The target is the bacterial flagellar basal body P-ring formation protein FlgA.

Target sequence: MLRCLVLALLASPSFAESVVATRTLRPNTVIGPEDLTVVDASLPGALTDPAAALGLETRVAIYAGRPILPANLGTPTLVQRNQLVTLIYLAGGLAISTDGRALARGSAGETVRVINIASRTTVSGRIGPDGAVYVGWGE

Starting nanobody, numbered sequentially along the chain: DVQLQESGGGLVQAGGSLRLSCAASGSIESFLVSGWWRQAPGKEREFVARIVNPVTTTLADSVKGRFTISIDSAENTLALQMNRLKPEDTAVYYCFALDYSEYWGQGTQVTVSS

Co-folded model of the target and the binder:
Amino acid sequence: MLRCLVLALLASPSFAESVVATRTLRPNTVIGPEDLTVVDASLPGALTDPAAALGLETRVAIYAGRPILPANLGTPTLVQRNQLVTLIYLAGGLAISTDGRALARGSAGETVRVINIASRTTVSGRIGPDGAVYVGWGE
Amino acid sequence: DVQLQESGGGLVQAGGSLRLSCAASGSIESFLVSGWWRQAPGKEREFVARIVNPVTTTLADSVKGRFTISIDSAENTLALQMNRLKPEDTAVYYCFALDYSEYWGQGTQVTVSS
């Protein structure tokens, strides 16, 4: 009788699991499945499912056994400061590409300033998932 | 504080399709991660699909080729298109969003009859 009641109670709990690092993760590490494990505890602020963190990048060091906090994660850096990038101008279904130099680091979807190398003008564009920078994206 | 509201669940025959939507009180495109998890009766919650903003998608192996995840910017919703549904897809489906905190919807029931 007592075992049936305990099973029913276990079916009620919300998400009492927390994601922790299996090993120390340096800053700017892209998280893989080997970097995460789940503990049966509700750690303050920790992610509750490791699938939420896969492919994200650490912004600070996370020591082995420490909780994975969303505030310490970001999208993977695709563009570094001073990196040569493909600069793509989108207008009216036309795409024109040229070489650019990024003025800041950034991840997919972020806006970055880029020097068009040929014209020496500076433009703002959005970083695509391919690492190119798009001017006029979402117009 | 972010609020997520799922819709589109229901009863469907095996082989059928459903489209789930998740409306967010904030801009869905501003989240680091948005996605869908599901929980079948007596089972642990499992990952279904996610977008790492803006366009990187990942699907669980069990749903690849059948499910598609997308963001509708005009409606400010996260969508899950579910095709060729199987009885094993029967679960409560939860919308998930991540920025500085985790946010979960209340869930919507999907039932696939044989």

All structures and binding effects described here are computed predictions, and none is an experimental measurement.

## Position 54

What does the swap P54G do in the binder's CDR2 loop? It is predicted to boost binding. Pro54 rests against the target's Ala108 and Gly109, whereas Gly54 makes no lasting contact. However, the neighboring binder residue Asn53 now meets target Thr75 and hydrogen-bonds to the backbone of Ala108, so removing the rigid proline may let the loop settle differently. This mutant becomes the template, the best design so far, on which the next is built.

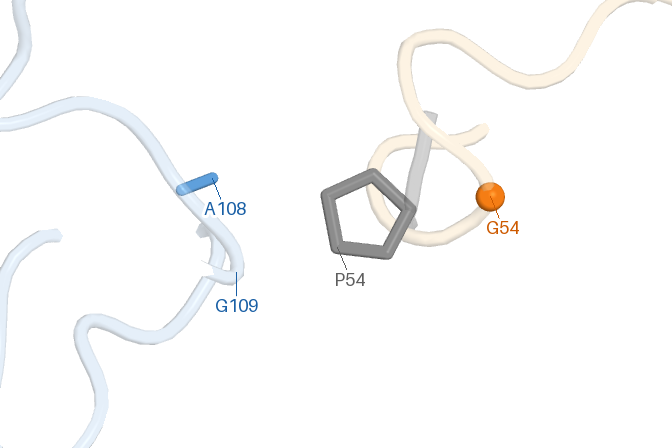
P54G beside target Ala108 and Gly109, with the old side chain gray, the new one orange and target residues blue. These views use one predicted model apiece and draw its polar contacts as dashes; the discussion ignores those that don't recur across predictions.

## Positions 53 and 99

How does N53G in CDR2 fare together with D99S in CDR3? The mutant is more likely to bind, by the model. Gly53 gives up the asparagine's hydrogen bond to target Ala108 and only grazes Thr75, while position 99 stays at the fringe, near target Pro70. The contacts do not explain the gain, and this mutant cannot separate the swaps. Both enter the template.

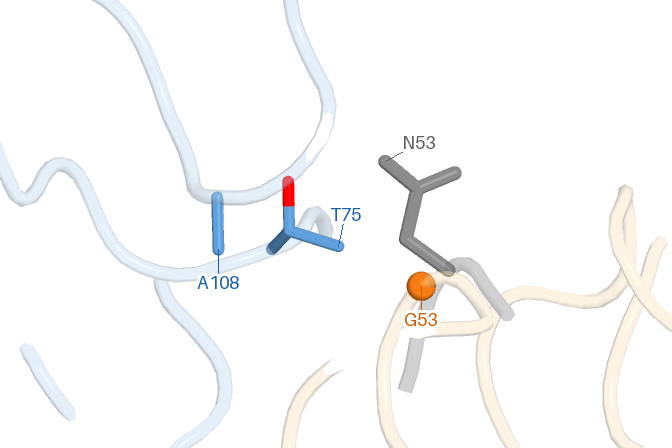
N53G with target Thr75 and Ala108.

## Position 32

What happens with L32H in CDR1? It is predicted to diminish binding sharply, and the model cannot place the mutant on the target with confidence. Leu32 lies against the target's Leu56, Leu73, Gly74 and Thr75. A polar, flat histidine ring probably suits this largely nonpolar patch poorly. The template keeps leucine.

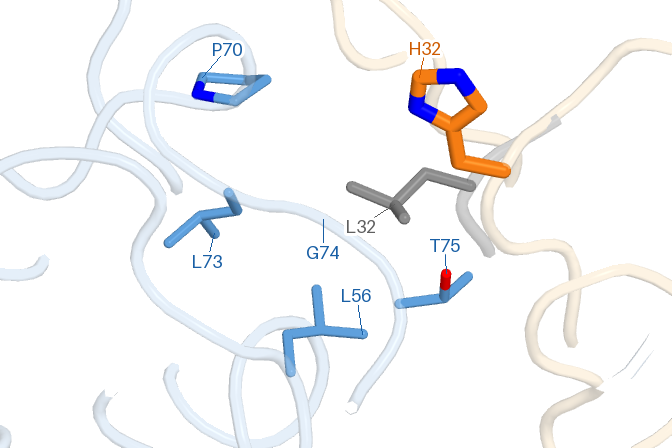
L32H overlaid on the earlier design's pose, with target Leu56, Pro70, Leu73, Gly74 and Thr75.

## Position 56

What comes of T56I in CDR2? By the model, the mutant is more likely to bind. Thr56 only brushes the target's Ala108 and Pro129, but Ile56 nestles against both and reaches Pro76, plausibly because a larger hydrocarbon side chain matches these nonpolar residues.

Elsewhere, binder Glu29 gains a salt bridge to target Arg126, and the backbone of binder Gly53 hydrogen-bonds to the same arginine. Binder Arg50 settles against target Leu54, while Leu32 loses target Thr75. The swap joins the template.

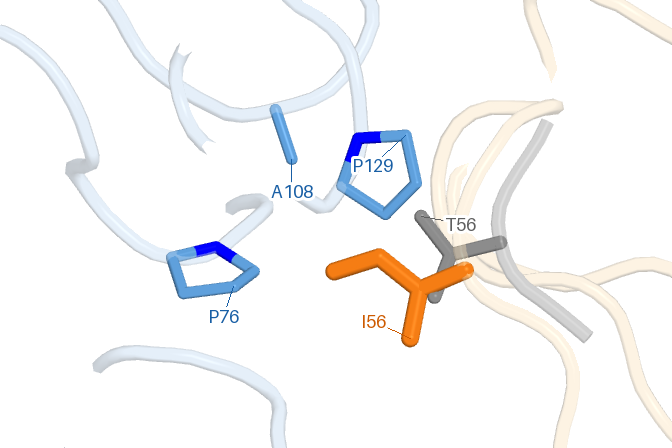
T56I with target Pro76, Ala108 and Pro129.

## Positions 52, 100 and 102

What follows from V52I in CDR2 with Y100S and E102Q in CDR3? The trio is predicted to boost binding. Ile52 keeps the valine's contacts with target Leu56 and Thr75 and adds Gly55. Position 100 only skims target Pro70, before and after. Gln102, like the glutamate, lies against target Leu47 and Thr48 and hydrogen-bonds to the side chain and backbone of Thr48, so those bonds need no charge. No swap can be credited alone, and all three are carried forward.

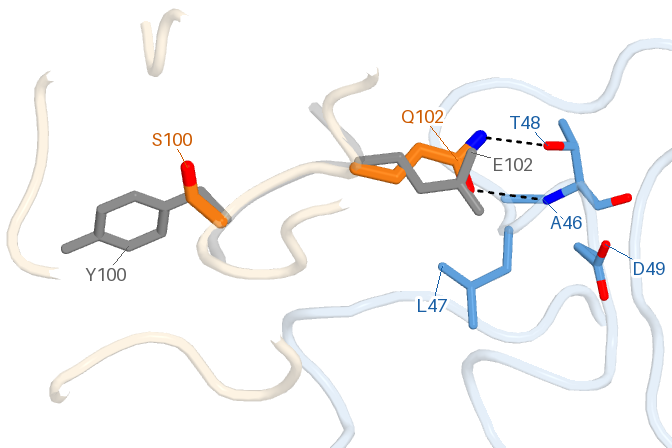
E102Q and Y100S with target Ala46, Leu47, Thr48 and Asp49.

## Position 53

How does the template respond to G53S? The mutant is less likely to bind, by the model. Ser53 touches and hydrogen-bonds to target Thr75, but the glycine's backbone bond to target Arg126 disappears. So do the binder's Glu29 salt bridge and Ile52's contact with target Gly55. Even a small side chain seems to shift the loop, and Gly53 stays.

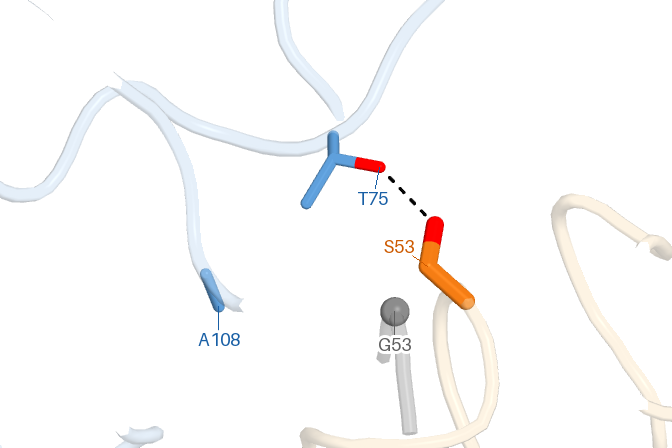
G53S with target Thr75 and Ala108.

## Position 55

What is the effect of V55Y in CDR2? It is predicted to diminish binding. Val55 sits among the target's Ala108, Gly109, Pro129 and Trp137. Tyr55 loses Pro129 and hydrogen-bonds to target Arg126, while binder Glu29 and Gly53 both let go of that arginine. Binder Ile56 also loses Pro129. The bulky ring may displace a better arrangement, and the template retains valine.

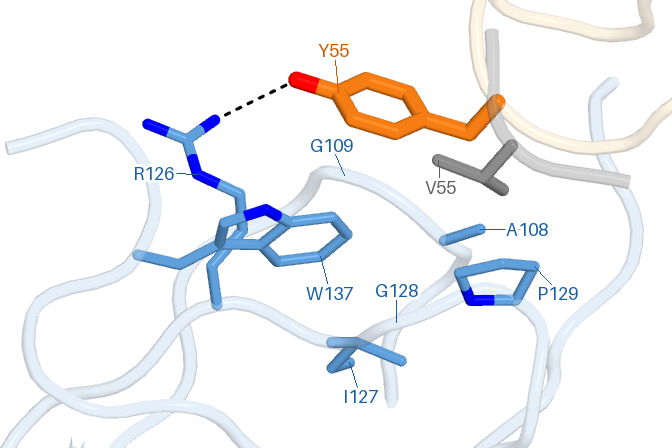
V55Y with target Ala108, Gly109, Arg126, Pro129, Trp137 and nearby residues.

## Position 32 again

Where does L32I lead? Predicted binding is about unchanged. Ile32 keeps target Gly74 and trades Leu73 for Leu56, while binder Leu98 loses target Leu47. The patch appears to accept either shape of aliphatic side chain. Leu32 remains in the template.

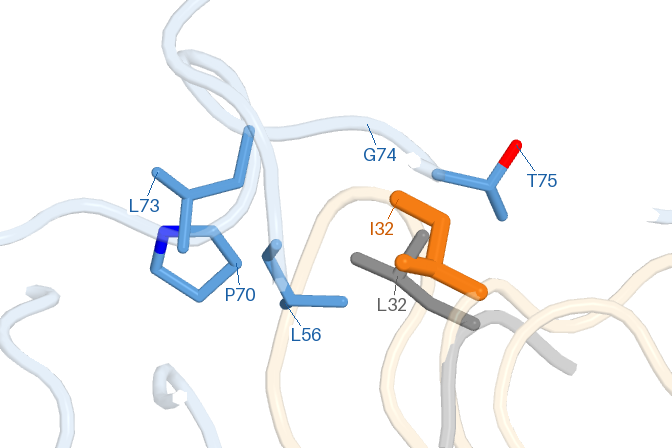
L32I with target Leu56, Pro70, Leu73, Gly74 and Thr75.

## Position 53 again

What if G53N restores the starting residue? The model makes this mutant less likely to bind. Asn53 recovers its contact with target Thr75 and its bond to the Ala108 backbone, but target Arg126 loses both Gly53 and Glu29 as binder partners. The binder's Arg50 and Ile52 also lose contacts with target Leu54 and Gly55, respectively. This single swap shows glycine is preferred over asparagine in the present template, which is kept.

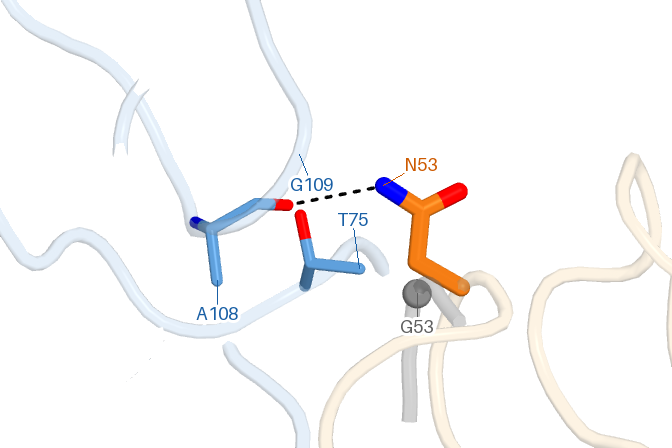
G53N with target Thr75, Ala108 and Gly109.

## Positions 29 and 53

What do E29L in CDR1 and G53V do together? They are predicted to diminish binding greatly. Leu29 cannot form the salt bridge to target Arg126 and finds no stable partner. Val53 leans on target Thr75 in place of the backbone bond to Arg126.

Binder Arg45 gains target Phe15, but the binder's Arg50, Ile52 and Val55 lose contacts with target Leu54, Gly55 and Ala108, respectively. Either swap could be responsible, and neither is kept.

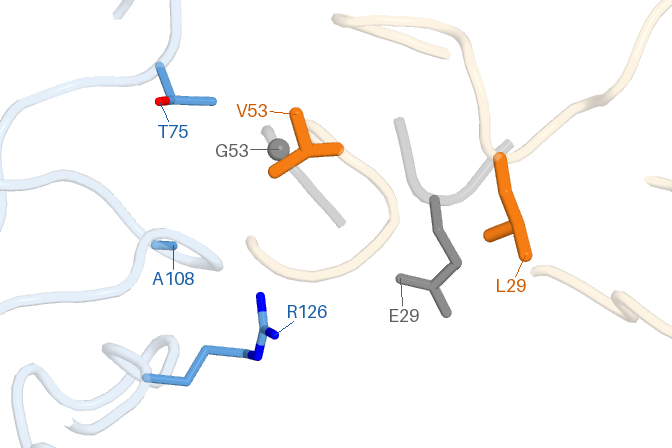
G53V and E29L with target Thr75, Ala108 and Arg126.

## Positions 32 and 101

What about L32V with S101R in CDR3? The mutant is about as likely to bind as the template, by the model. Val32 mirrors isoleucine, touching target Leu56 and Gly74, and binder Leu98 again loses target Leu47. Arg101, like the serine, hardly reaches target Pro70, so its charge probably matters little. The template stands.

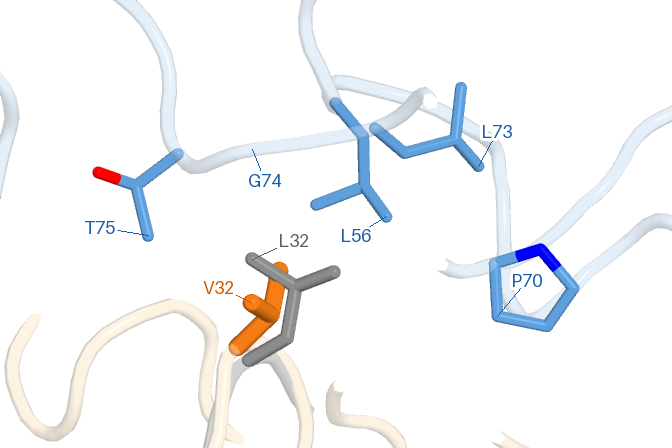
L32V with target Leu56, Pro70, Leu73, Gly74 and Thr75.

## Positions 53 and 54

How does CDR2 take G53R and G54D? By the model, the mutant is far less likely to bind. Arg53 lies against target Thr75 and lacks the glycine's bond to Arg126. Asp54 forms a salt bridge with that arginine, which Gly54 only grazes, but binder Glu29 loses its own. The binder's Ile52 and Val55 also part from target Gly55 and Trp137, respectively. The new charge pair seemingly cannot offset a disturbed loop, and both glycines stay.

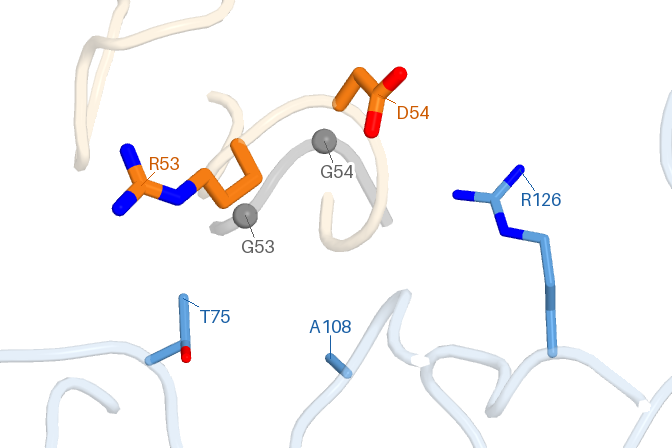
G53R and G54D with target Thr75, Ala108 and Arg126.

## Positions 54, 55 and 99

What results from combining G54L, V55T and S99T? A large drop in binding is predicted. Leu54 makes no lasting contact, and Thr55 trades the valine's snug seat for a faint touch of target Pro129. Position 99 remains marginal.

Binder Glu29 and Gly53 lose target Arg126, and Ile56 loses target Ala108. A polar group at 55 or a side chain at 54 could each unsettle the loop, but their effects cannot be separated. All three swaps are dropped.

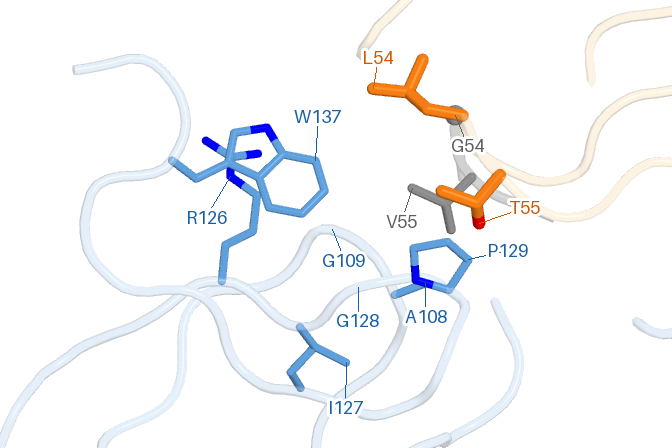
V55T and G54L with target Ala108, Gly109, Arg126, Pro129, Trp137 and nearby residues.

## Position 100

What does S100M do in CDR3? It leaves predicted binding roughly where it is. Serine and methionine alike only skim target Pro70, so the added hydrophobic surface seems to have little to lie against. The template keeps Ser100.

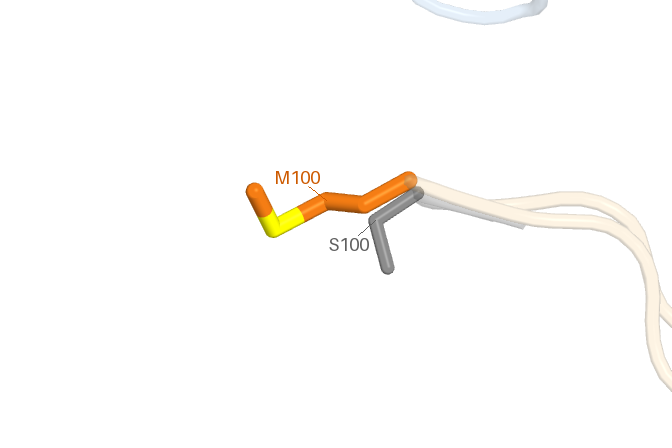
S100M, with no target residue near enough to be drawn.

## Positions 32, 52 and 56

How do L32T, I52M and I56F fare together? They are predicted to diminish binding. Thr32 exchanges target Leu73 for Leu56. Met52 keeps target Leu56 and reaches Pro76 but loses Gly55 and Thr75, while Phe56 holds target Ala108 and Pro129 without Pro76.

Binder Arg50 gains a hydrogen bond to the backbone of target Ala52 but no longer rests against Leu54, and binder Leu98 loses target Leu47. The fit may be poorer overall, though no one swap can be blamed. None is adopted.

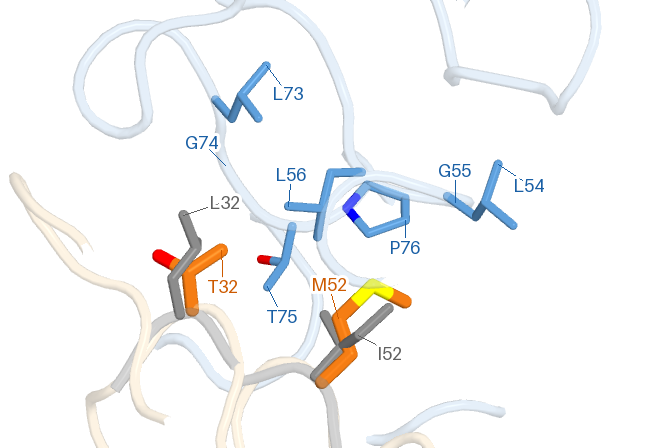
I52M and L32T with target Leu54, Gly55, Leu56, Leu73, Gly74, Thr75 and Pro76.

## The resulting design

Which design comes out best? It carries V52I, N53G, P54G, T56I, D99S, Y100S and E102Q. By the model, it is far more likely to bind than the starting nanobody, and its interface is predicted with confidence.

Final sequence: DVQLQESGGGLVQAGGSLRLSCAASGSIESFLVSGWWRQAPGKEREFVARIIGGVITTLADSVKGRFTISIDSAENTLALQMNRLKPEDTAVYYCFALSSSQYWGQGTQVTVSS

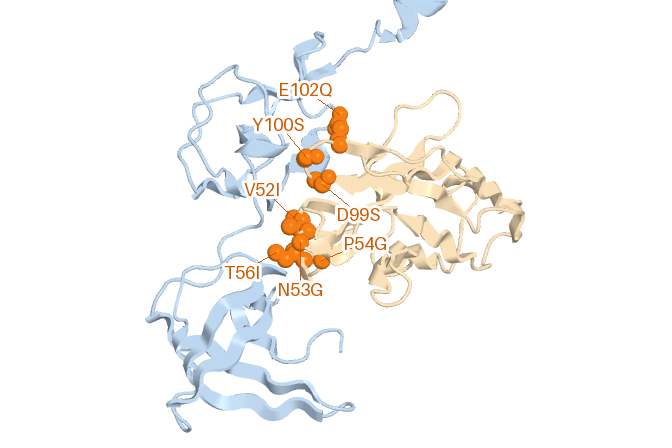
The whole final complex, with the target pale blue, the binder pale orange and side chains that differ from the start as orange spheres.

## What FlgA asks of a binder

What do the predictions favor? They favor aliphatic side chains in the binder's CDR2: Ile52 against target Gly55, Leu56 and Thr75, Val55 beside Ala108, Gly109, Pro129 and Trp137, and Ile56 against Pro76, Ala108 and Pro129. Between these they favor glycines at 53 and 54, with the Gly53 backbone and binder Glu29 both engaging target Arg126. In CDR1, position 32 accepts leucine or isoleucine, and apparently valine.

Binder Gln102 supplies hydrogen bonds to target Thr48, while positions 99 to 101 contribute little contact. The binder's Val33, Trp37, Phe47, Arg50, Phe96 and Leu98 complete the interface, mostly along target residues 47 to 56, but their preferences are untested.

The predictions argue against histidine at 32, tyrosine at 55 and any of the side chains tried at 53. They also disfavor new polar contacts that come at the cost of the existing hold on target Arg126.